Engineer: How does an antibody grip a surface where long, positively charged side chains sit beside small hydrophobic ones? That is the problem posed by this site on a DUF6088 family protein from Pseudomonas.

Target: MKTLPQTILEQSRQLPEGGMLAARDFLHLGSRAAVDQAFSRLAKAGLLIRVLRGLYVAPVTSRFGTRAPAVEKVVQALAQKTQDVITDSGARAANGLG

Starting Fv: VH: QVQLQQSGAELVKPGASVKLSCKASGYNFILGWIYWVKQRPGQGLEWIGEIAFLLGTANFNEKFKSKATLTVDKSSSTAYMQLSSLTSEDSAVYYCTREGVKGYWGQGTLVTVSA VL: DIQMTQSPASLSVSVGETVTITCRASENIYDDVAWYQQKQGKSPQLLVYAADILKDGVPSRFSGSGSGTQYSLKINSLQSEDFGSYYCQHLDDDGLTFGGGTKLEIK

Backbone model:
Amino acid sequence: MKTLPQTILEQSRQLPEGGMLAARDFLHLGSRAAVDQAFSRLAKAGLLIRVLRGLYVAPVTSRFGTRAPAVEKVVQALAQKTQDVITDSGARAANGLG
Amino acid sequence: QVQLQQSGAELVKPGASVKLSCKASGYNFILGWIYWVKQRPGQGLEWIGEIAFLLGTANFNEKFKSKATLTVDKSSSTAYMQLSSLTSEDSAVYYCTREGVKGYWGQGTLVTVSA
Amino acid sequence: DIQMTQSPASLSVSVGETVTITCRASENIYDDVAWYQQKQGKSPQLLVYAADILKDGVPSRFSGSGSGTQYSLKINSLQSEDFGSYYCQHLDDDGLTFGGGTKLEIK
């Protein structure tokens, strides 16, 4: 049986560069606290990059090392994700976007 | 070698603003966050806020939302914190620290607010 | 938001004694606790992370333990260089939380 962090990582690898994972989309796999901890630990390990509260992207990994995904792809994915949240629960997801 | 190098001590008057810096080196800083922490003399550690280099996104402790402004400059690998409308309550040492590699802290910047 | 309640606030002890510092979280934090030592005039230094993993180079007289909402740092056979302040820390998506600190003083 895969652990919660393993499941999150596997799903992150299925996304295109800049594709975004939301912690709230994993609540079928564990309590909110357990899911938040799993994301937090993956980010601390450098396996995910937190871009906003509850929102993460995967780094791009190659034989030359790890790099951030292209900023324009992250911005586009973030815009899509915040639009979805605004539609569901109002205008709160864009906090801290510079 | 990972380093967070902070700017020097500040002596400022009440009502002024001050901008503190934290330069990151020796690691891939683009992927991470810088956390800012306040410590008044003889008191504990208090989180102010955090900022990511990737997009410049920041989150704040509610207590500090009107006091602190966080920015980053990727070309110089430097995070900044501006403290506004200074009072004696703002006299403290301010630290930066990083996500992902626990145990790396800047050396601290002493801010003294004195009439 | 998670609250971290640390006790005691201060201790006055002698070299060679054993001390225990505790931290209570307001909810289960799944062992995501770090312990820091801060000597006067210096930055905090990491001792323990993930509740019970000792950072490389930290003396074995330090140990962490706990689970759920209750966590502890133990210092066996206290040395003169161990005096200072100690903090527990939790980091999650809501931010960085510290316990109130424990000042360890020489008796």

Analyst: It has to accommodate the charges while covering the nonpolar surface. All structures and binding changes here are computed, not measured. Numbering is sequential along each chain, and residues without a VH or VL label are the target's.

Engineer: What does VH Glu99Trp do in CDR-H3?

Analyst: Predicted affinity hardly moves, so the starting design remains the incumbent. The glutamate only grazes Ala43 and Lys44; the indole rests against Lys44 without evident benefit.

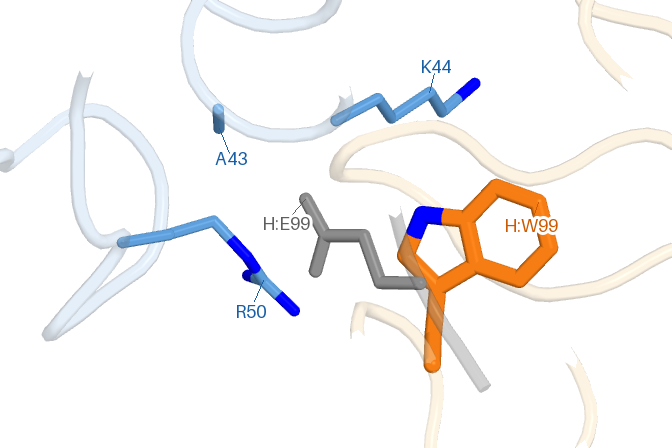
VH Glu99Trp near Ala43, Lys44 and Arg50, with the old side chain gray, the new one orange and the target blue. Only one of the repeated predictions is pictured each time, with dashes for its possible hydrogen bonds; the discussion ignores those that don't recur across predictions.

Engineer: And VH Thr57Glu, in CDR-H2?

Analyst: Predicted affinity rises, making this mutant the incumbent. Contact with Leu52 persists, while a hydrogen bond shifts from the Val51 backbone to that of Arg53. An acid may suit this arginine-rich stretch, though neighboring contacts change too.

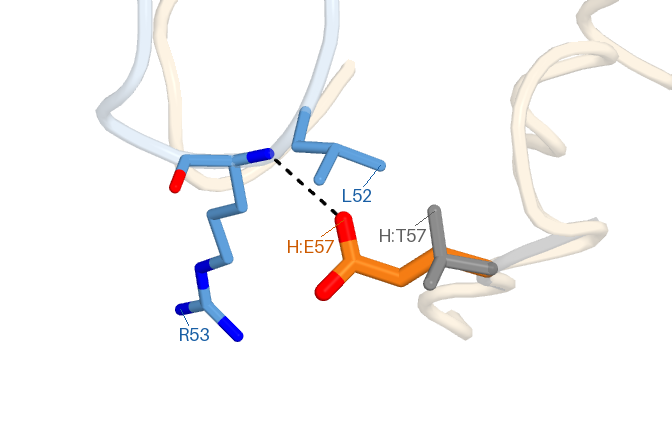
VH Thr57Glu beside Leu52 and Arg53, with the old binder laid onto the new pose.

Engineer: What about VH Gly32Tyr with VH Trp33Phe, in CDR-H1?

Analyst: The pair raises predicted affinity and is carried forward. Tyrosine reaches Ile49, where glycine had no stable contact. Phenylalanine gives up tryptophan's hydrogen bond to the Arg50 backbone but still covers Arg50 through Arg53. VH Glu57 loses its contacts. Extra hydrophobic burial may explain the gain, but neither substitution is isolated.

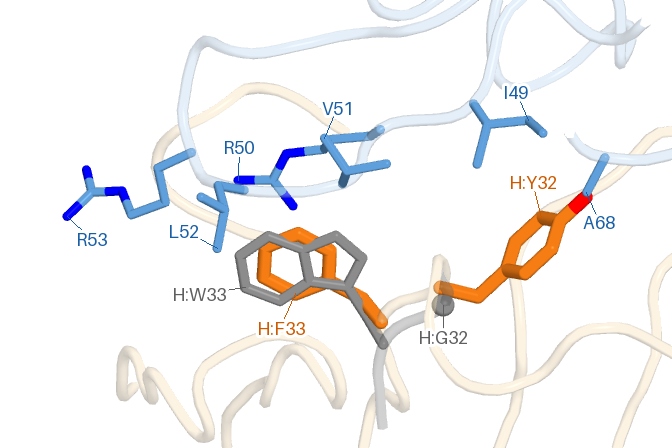
VH Gly32Tyr and VH Trp33Phe by Ile49, Arg50, Val51, Leu52 and Arg53.

Engineer: Suppose VH Tyr32Val accompanies VH Leu55Phe.

Analyst: Predicted affinity falls sharply. Valine loses Ile49, while phenylalanine in CDR-H2 extends from Leu52 to Val51 and Leu78. Either the lost tyrosine or the added bulk could be responsible.

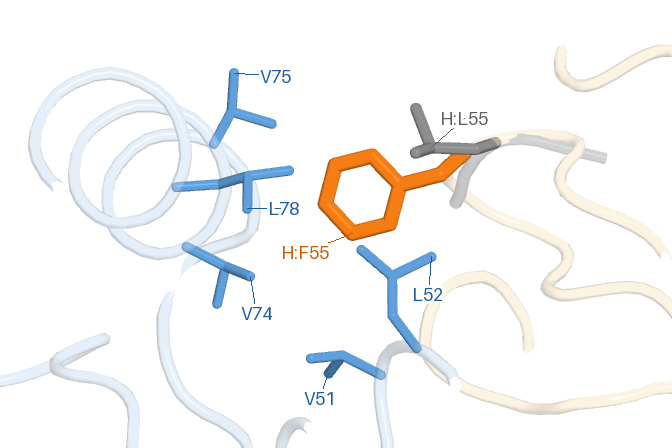
VH Leu55Phe among Val51, Leu52, Val74, Val75 and Leu78.

Engineer: How does VL Tyr30Asn fare with VL Asp93Glu?

Analyst: Predicted affinity is about level, and neither is kept. In CDR-L1, asparagine trades tyrosine's packing on Ala33, Ala34 and Gln37 for a hydrogen bond to Gln37. In CDR-L3, the longer acid retains the Arg50 salt bridge and reaches Asp36 and Tyr56. Gains and losses may cancel.

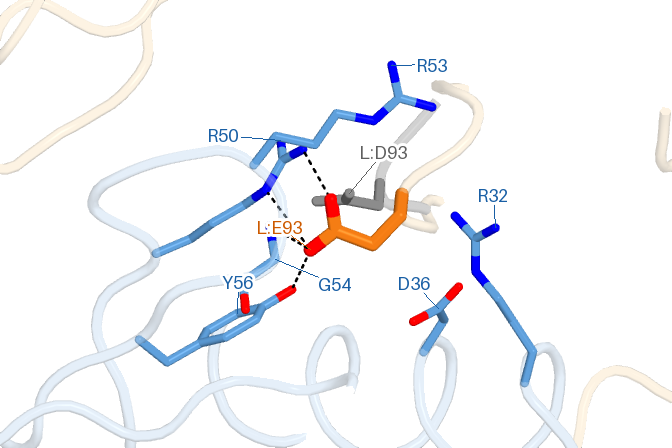
VL Asp93Glu with Asp36, Arg50, Arg53, Gly54 and Tyr56.

Engineer: And VL Asp93Glu with VH Gly100Gln?

Analyst: Here predicted affinity rises, and both join the incumbent. The glutamate again hydrogen-bonds to Tyr56. Where glycine only brushed the target, glutamine lies against Arg50 and bonds to its backbone, while VH Val101 gains a backbone bond to Ala43. Satisfying these polar groups plausibly helps.

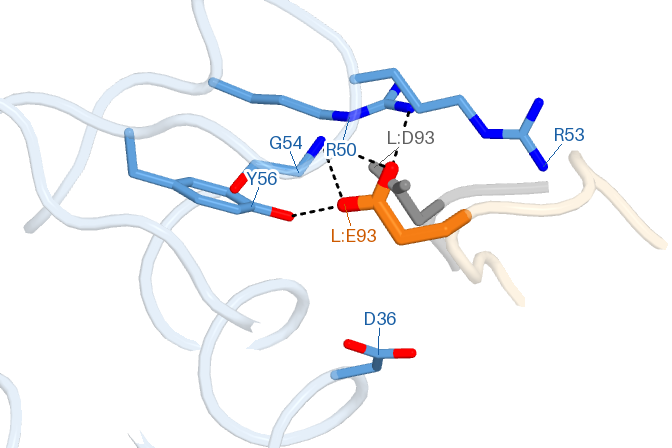
VL Asp93Glu surrounded by Asp36, Arg50, Arg53, Gly54 and Tyr56.

Engineer: What follows from VL Leu91Ser, in CDR-L3?

Analyst: There is no real change in predicted affinity, so leucine stays. Serine preserves the backbone bond to Ser40 and adds a hydrogen bond to Lys44, but VH Gln100 loses Arg50, perhaps offsetting that.

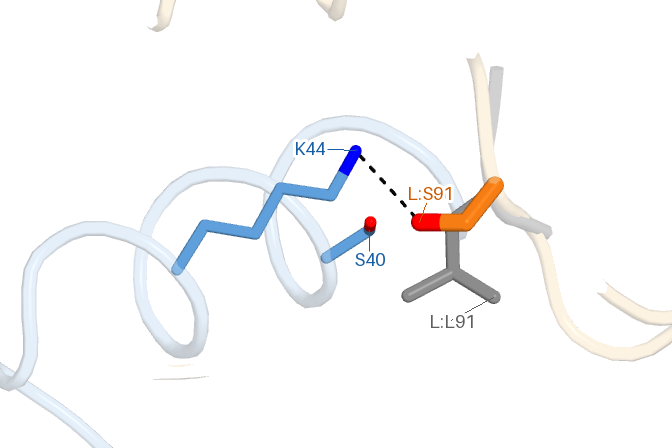
VL Leu91Ser next to Ser40 and Lys44.

Engineer: Take VH Tyr32Asn with VL Tyr30Gly.

Analyst: Predicted affinity falls. Asparagine loses Ile49, and glycine gives up the helix contacts around Ala34 and Gln37, retaining only the backbone bond to Arg41. Removing two rings probably leaves too much surface uncovered; their shares are unknown.

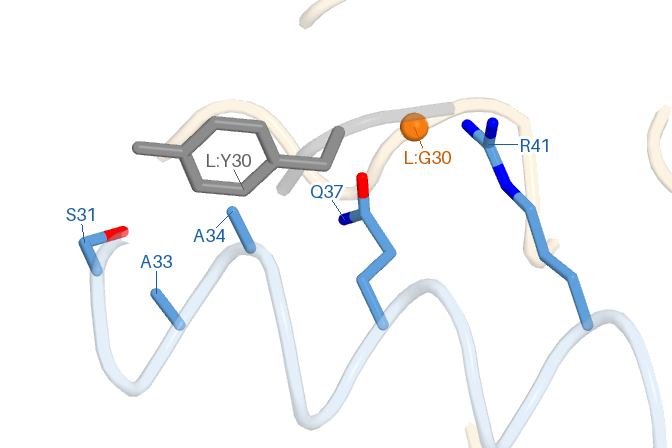
VL Tyr30Gly opposite Ser31, Ala33, Ala34, Gln37 and Arg41.

Engineer: What if VH Gln100Gly comes with VL Asp31Gly?

Analyst: Predicted affinity holds roughly steady, and the incumbent stands. The glutamine's Arg50 contacts vanish, while VL position 31 merely skims Arg41 either way. That cautions against crediting the earlier gain to glutamine alone.

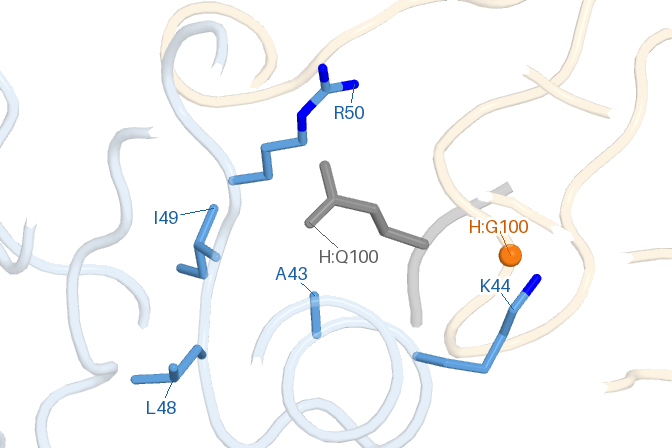
VH Gln100Gly near Ala43, Lys44, Leu48, Ile49 and Arg50.

Engineer: And VH Asn28Phe, in CDR-H1?

Analyst: It lowers predicted affinity. Asparagine sits at the fringe of Ala68, Pro69 and Val71, and phenylalanine settles against Ala68. The contacts don't explain the decline.

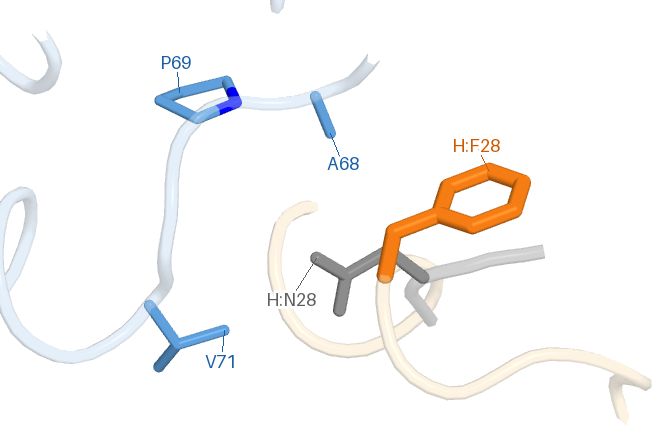
VH Asn28Phe by Ala68, Pro69 and Val71.

Engineer: What does VH Glu50Leu do in CDR-H2?

Analyst: Predicted affinity falls steeply. The glutamate forms a salt bridge with Arg50, which leucine cannot do. That pairing probably anchors the interface, but the mutant's pose is too uncertain to describe its contacts.

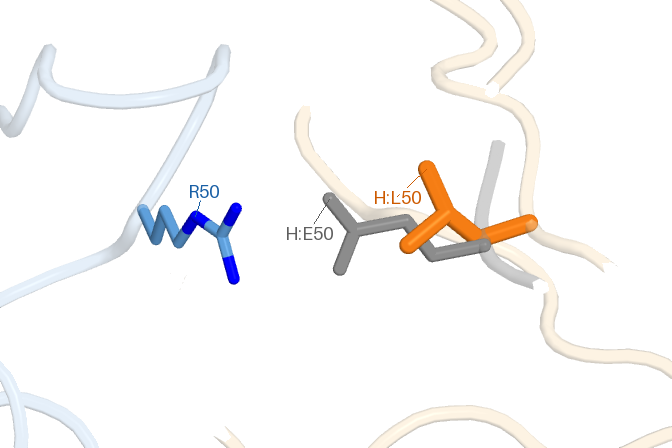
VH Glu50Leu facing the target's Arg50.

Engineer: How about VH Leu31Phe with VL Asp92Tyr?

Analyst: The fall in predicted affinity is large. Phenylalanine keeps leucine's contacts with Val51, Pro69, Val71 and Val74 and adds Ala68. Tyrosine makes no lasting contact where aspartate grazed Gln37. CDR-H3 loses its Lys44 salt bridge and Ala43 backbone bond, suggesting a disturbed fit from either substitution.

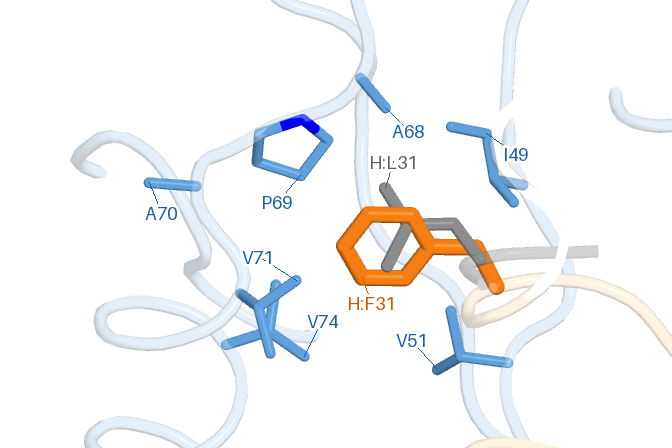
VH Leu31Phe among Ile49, Val51, Ala68, Pro69, Val71 and Val74.

Engineer: And VH Phe33Thr with VL Asp92Gly?

Analyst: Predicted affinity drops a long way. Threonine scarcely reaches Arg50, whereas the ring covered Arg50, Val51 and Leu52. Glycine makes no stable contact, and the same CDR-H3 bonds disappear. The missing ring is a plausible cause, but both this mutant and the previous one remove VL Asp92, which might support its loop.

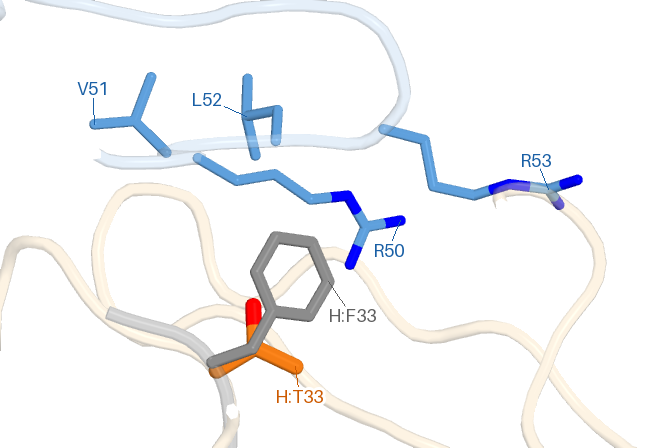
VH Phe33Thr beside Arg50, Val51, Leu52 and Arg53.

Engineer: What about VL Leu91Val?

Analyst: Predicted affinity is essentially unchanged, and leucine remains. The Ser40 bond survives, as with serine. It uses the binder's backbone, which probably explains the tolerance.

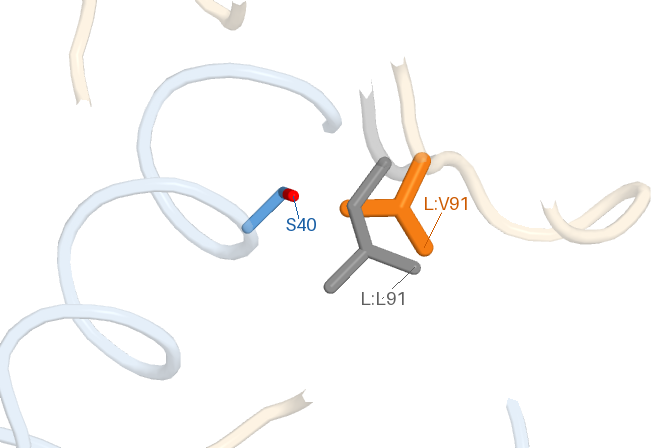
VL Leu91Val next to Ser40.

Engineer: Consider VH Asn28Thr with VL Tyr30Asn.

Analyst: Predicted affinity rises, giving a new incumbent. Threonine stays peripheral, as asparagine was. VL Asn30 covers less helix than tyrosine but touches Ala34, hydrogen-bonds to Gln37 and keeps the Arg41 backbone bond. VH Glu99 gains a backbone bond to Lys44. Since VL Tyr30Asn also appeared in a neutral pair, the credit stays unassigned.

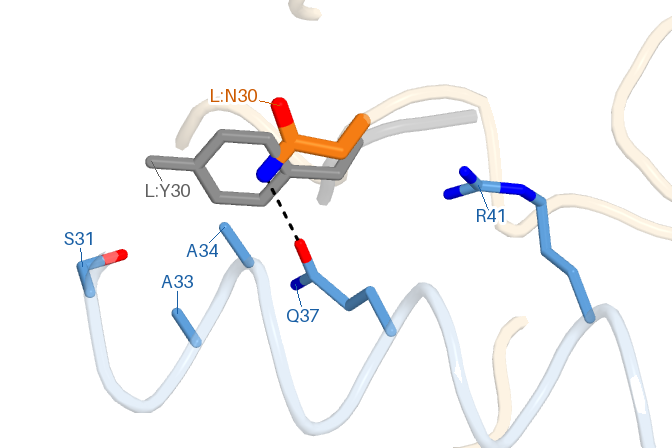
VL Tyr30Asn along Ser31, Ala33, Ala34, Gln37 and Arg41.

Engineer: And VL Ile29His, in CDR-L1?

Analyst: Predicted affinity falls heavily. Isoleucine only brushes Gln37 and histidine only Ala33, so direct contacts explain little. CDR-H3 loses backbone bonds to Ala43 and Lys44, perhaps because isoleucine supports a loop shape that the wider fit depends on.

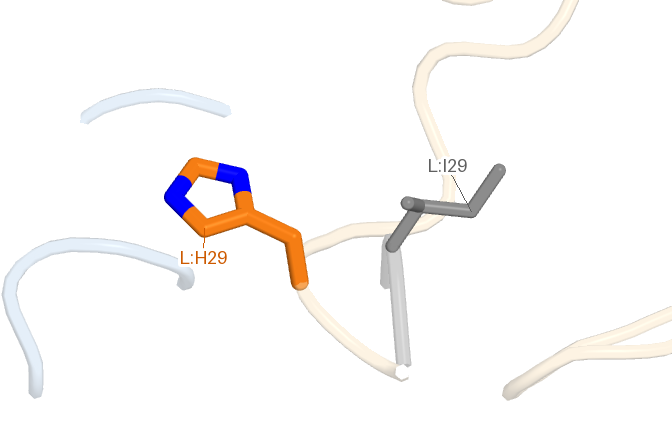
VL Ile29His, with the old binder laid onto the new pose and no target residue close enough to draw.

Engineer: Which design comes out best overall?

Analyst: The incumbent carrying VH Asn28Thr, Gly32Tyr, Trp33Phe, Thr57Glu and Gly100Gln, plus VL Tyr30Asn and Asp93Glu. Its predicted affinity is far above the start's, and its modelled interface is confident.

Final Fv: VH: QVQLQQSGAELVKPGASVKLSCKASGYTFILYFIYWVKQRPGQGLEWIGEIAFLLGEANFNEKFKSKATLTVDKSSSTAYMQLSSLTSEDSAVYYCTREQVKGYWGQGTLVTVSA VL: DIQMTQSPASLSVSVGETVTITCRASENINDDVAWYQQKQGKSPQLLVYAADILKDGVPSRFSGSGSGTQYSLKINSLQSEDFGSYYCQHLDEDGLTFGGGTKLEIK

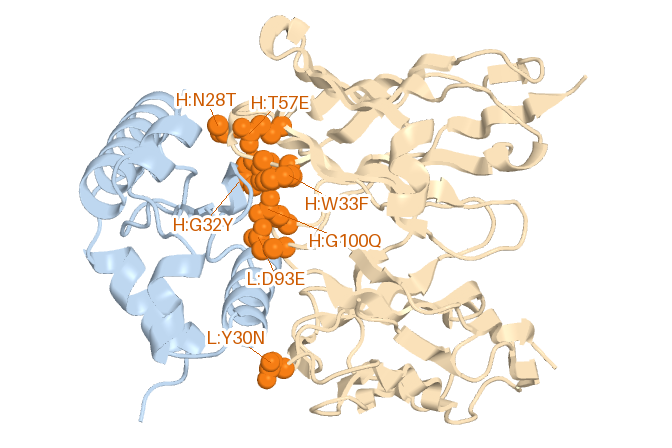
The whole final complex, with the target pale blue, the binder pale orange and side chains that differ from the start as orange spheres.

Engineer: So what does this target want from a binder?

Analyst: The predictions favor acids facing its basic residues: VH Glu50 and VL Glu93 at Arg50, VL Asp94 at Arg53, and VH Glu99 at Lys44. Beside them, they favor aromatics at VH 32 and 33 over the Ile49 to Leu52 strand, with leucines at VH 31 and 55 on the adjoining hydrophobic surface. A small amide at VL 30 suits Gln37, while VL 91 accepts leucine, valine or serine.

They argue against losing VH Glu50, placing phenylalanine at VH 28 or putting histidine at VL 29. Less certainly, because those substitutions come in pairs, they disfavor shrinking the VH aromatics, enlarging those two leucines or replacing VL Asp92.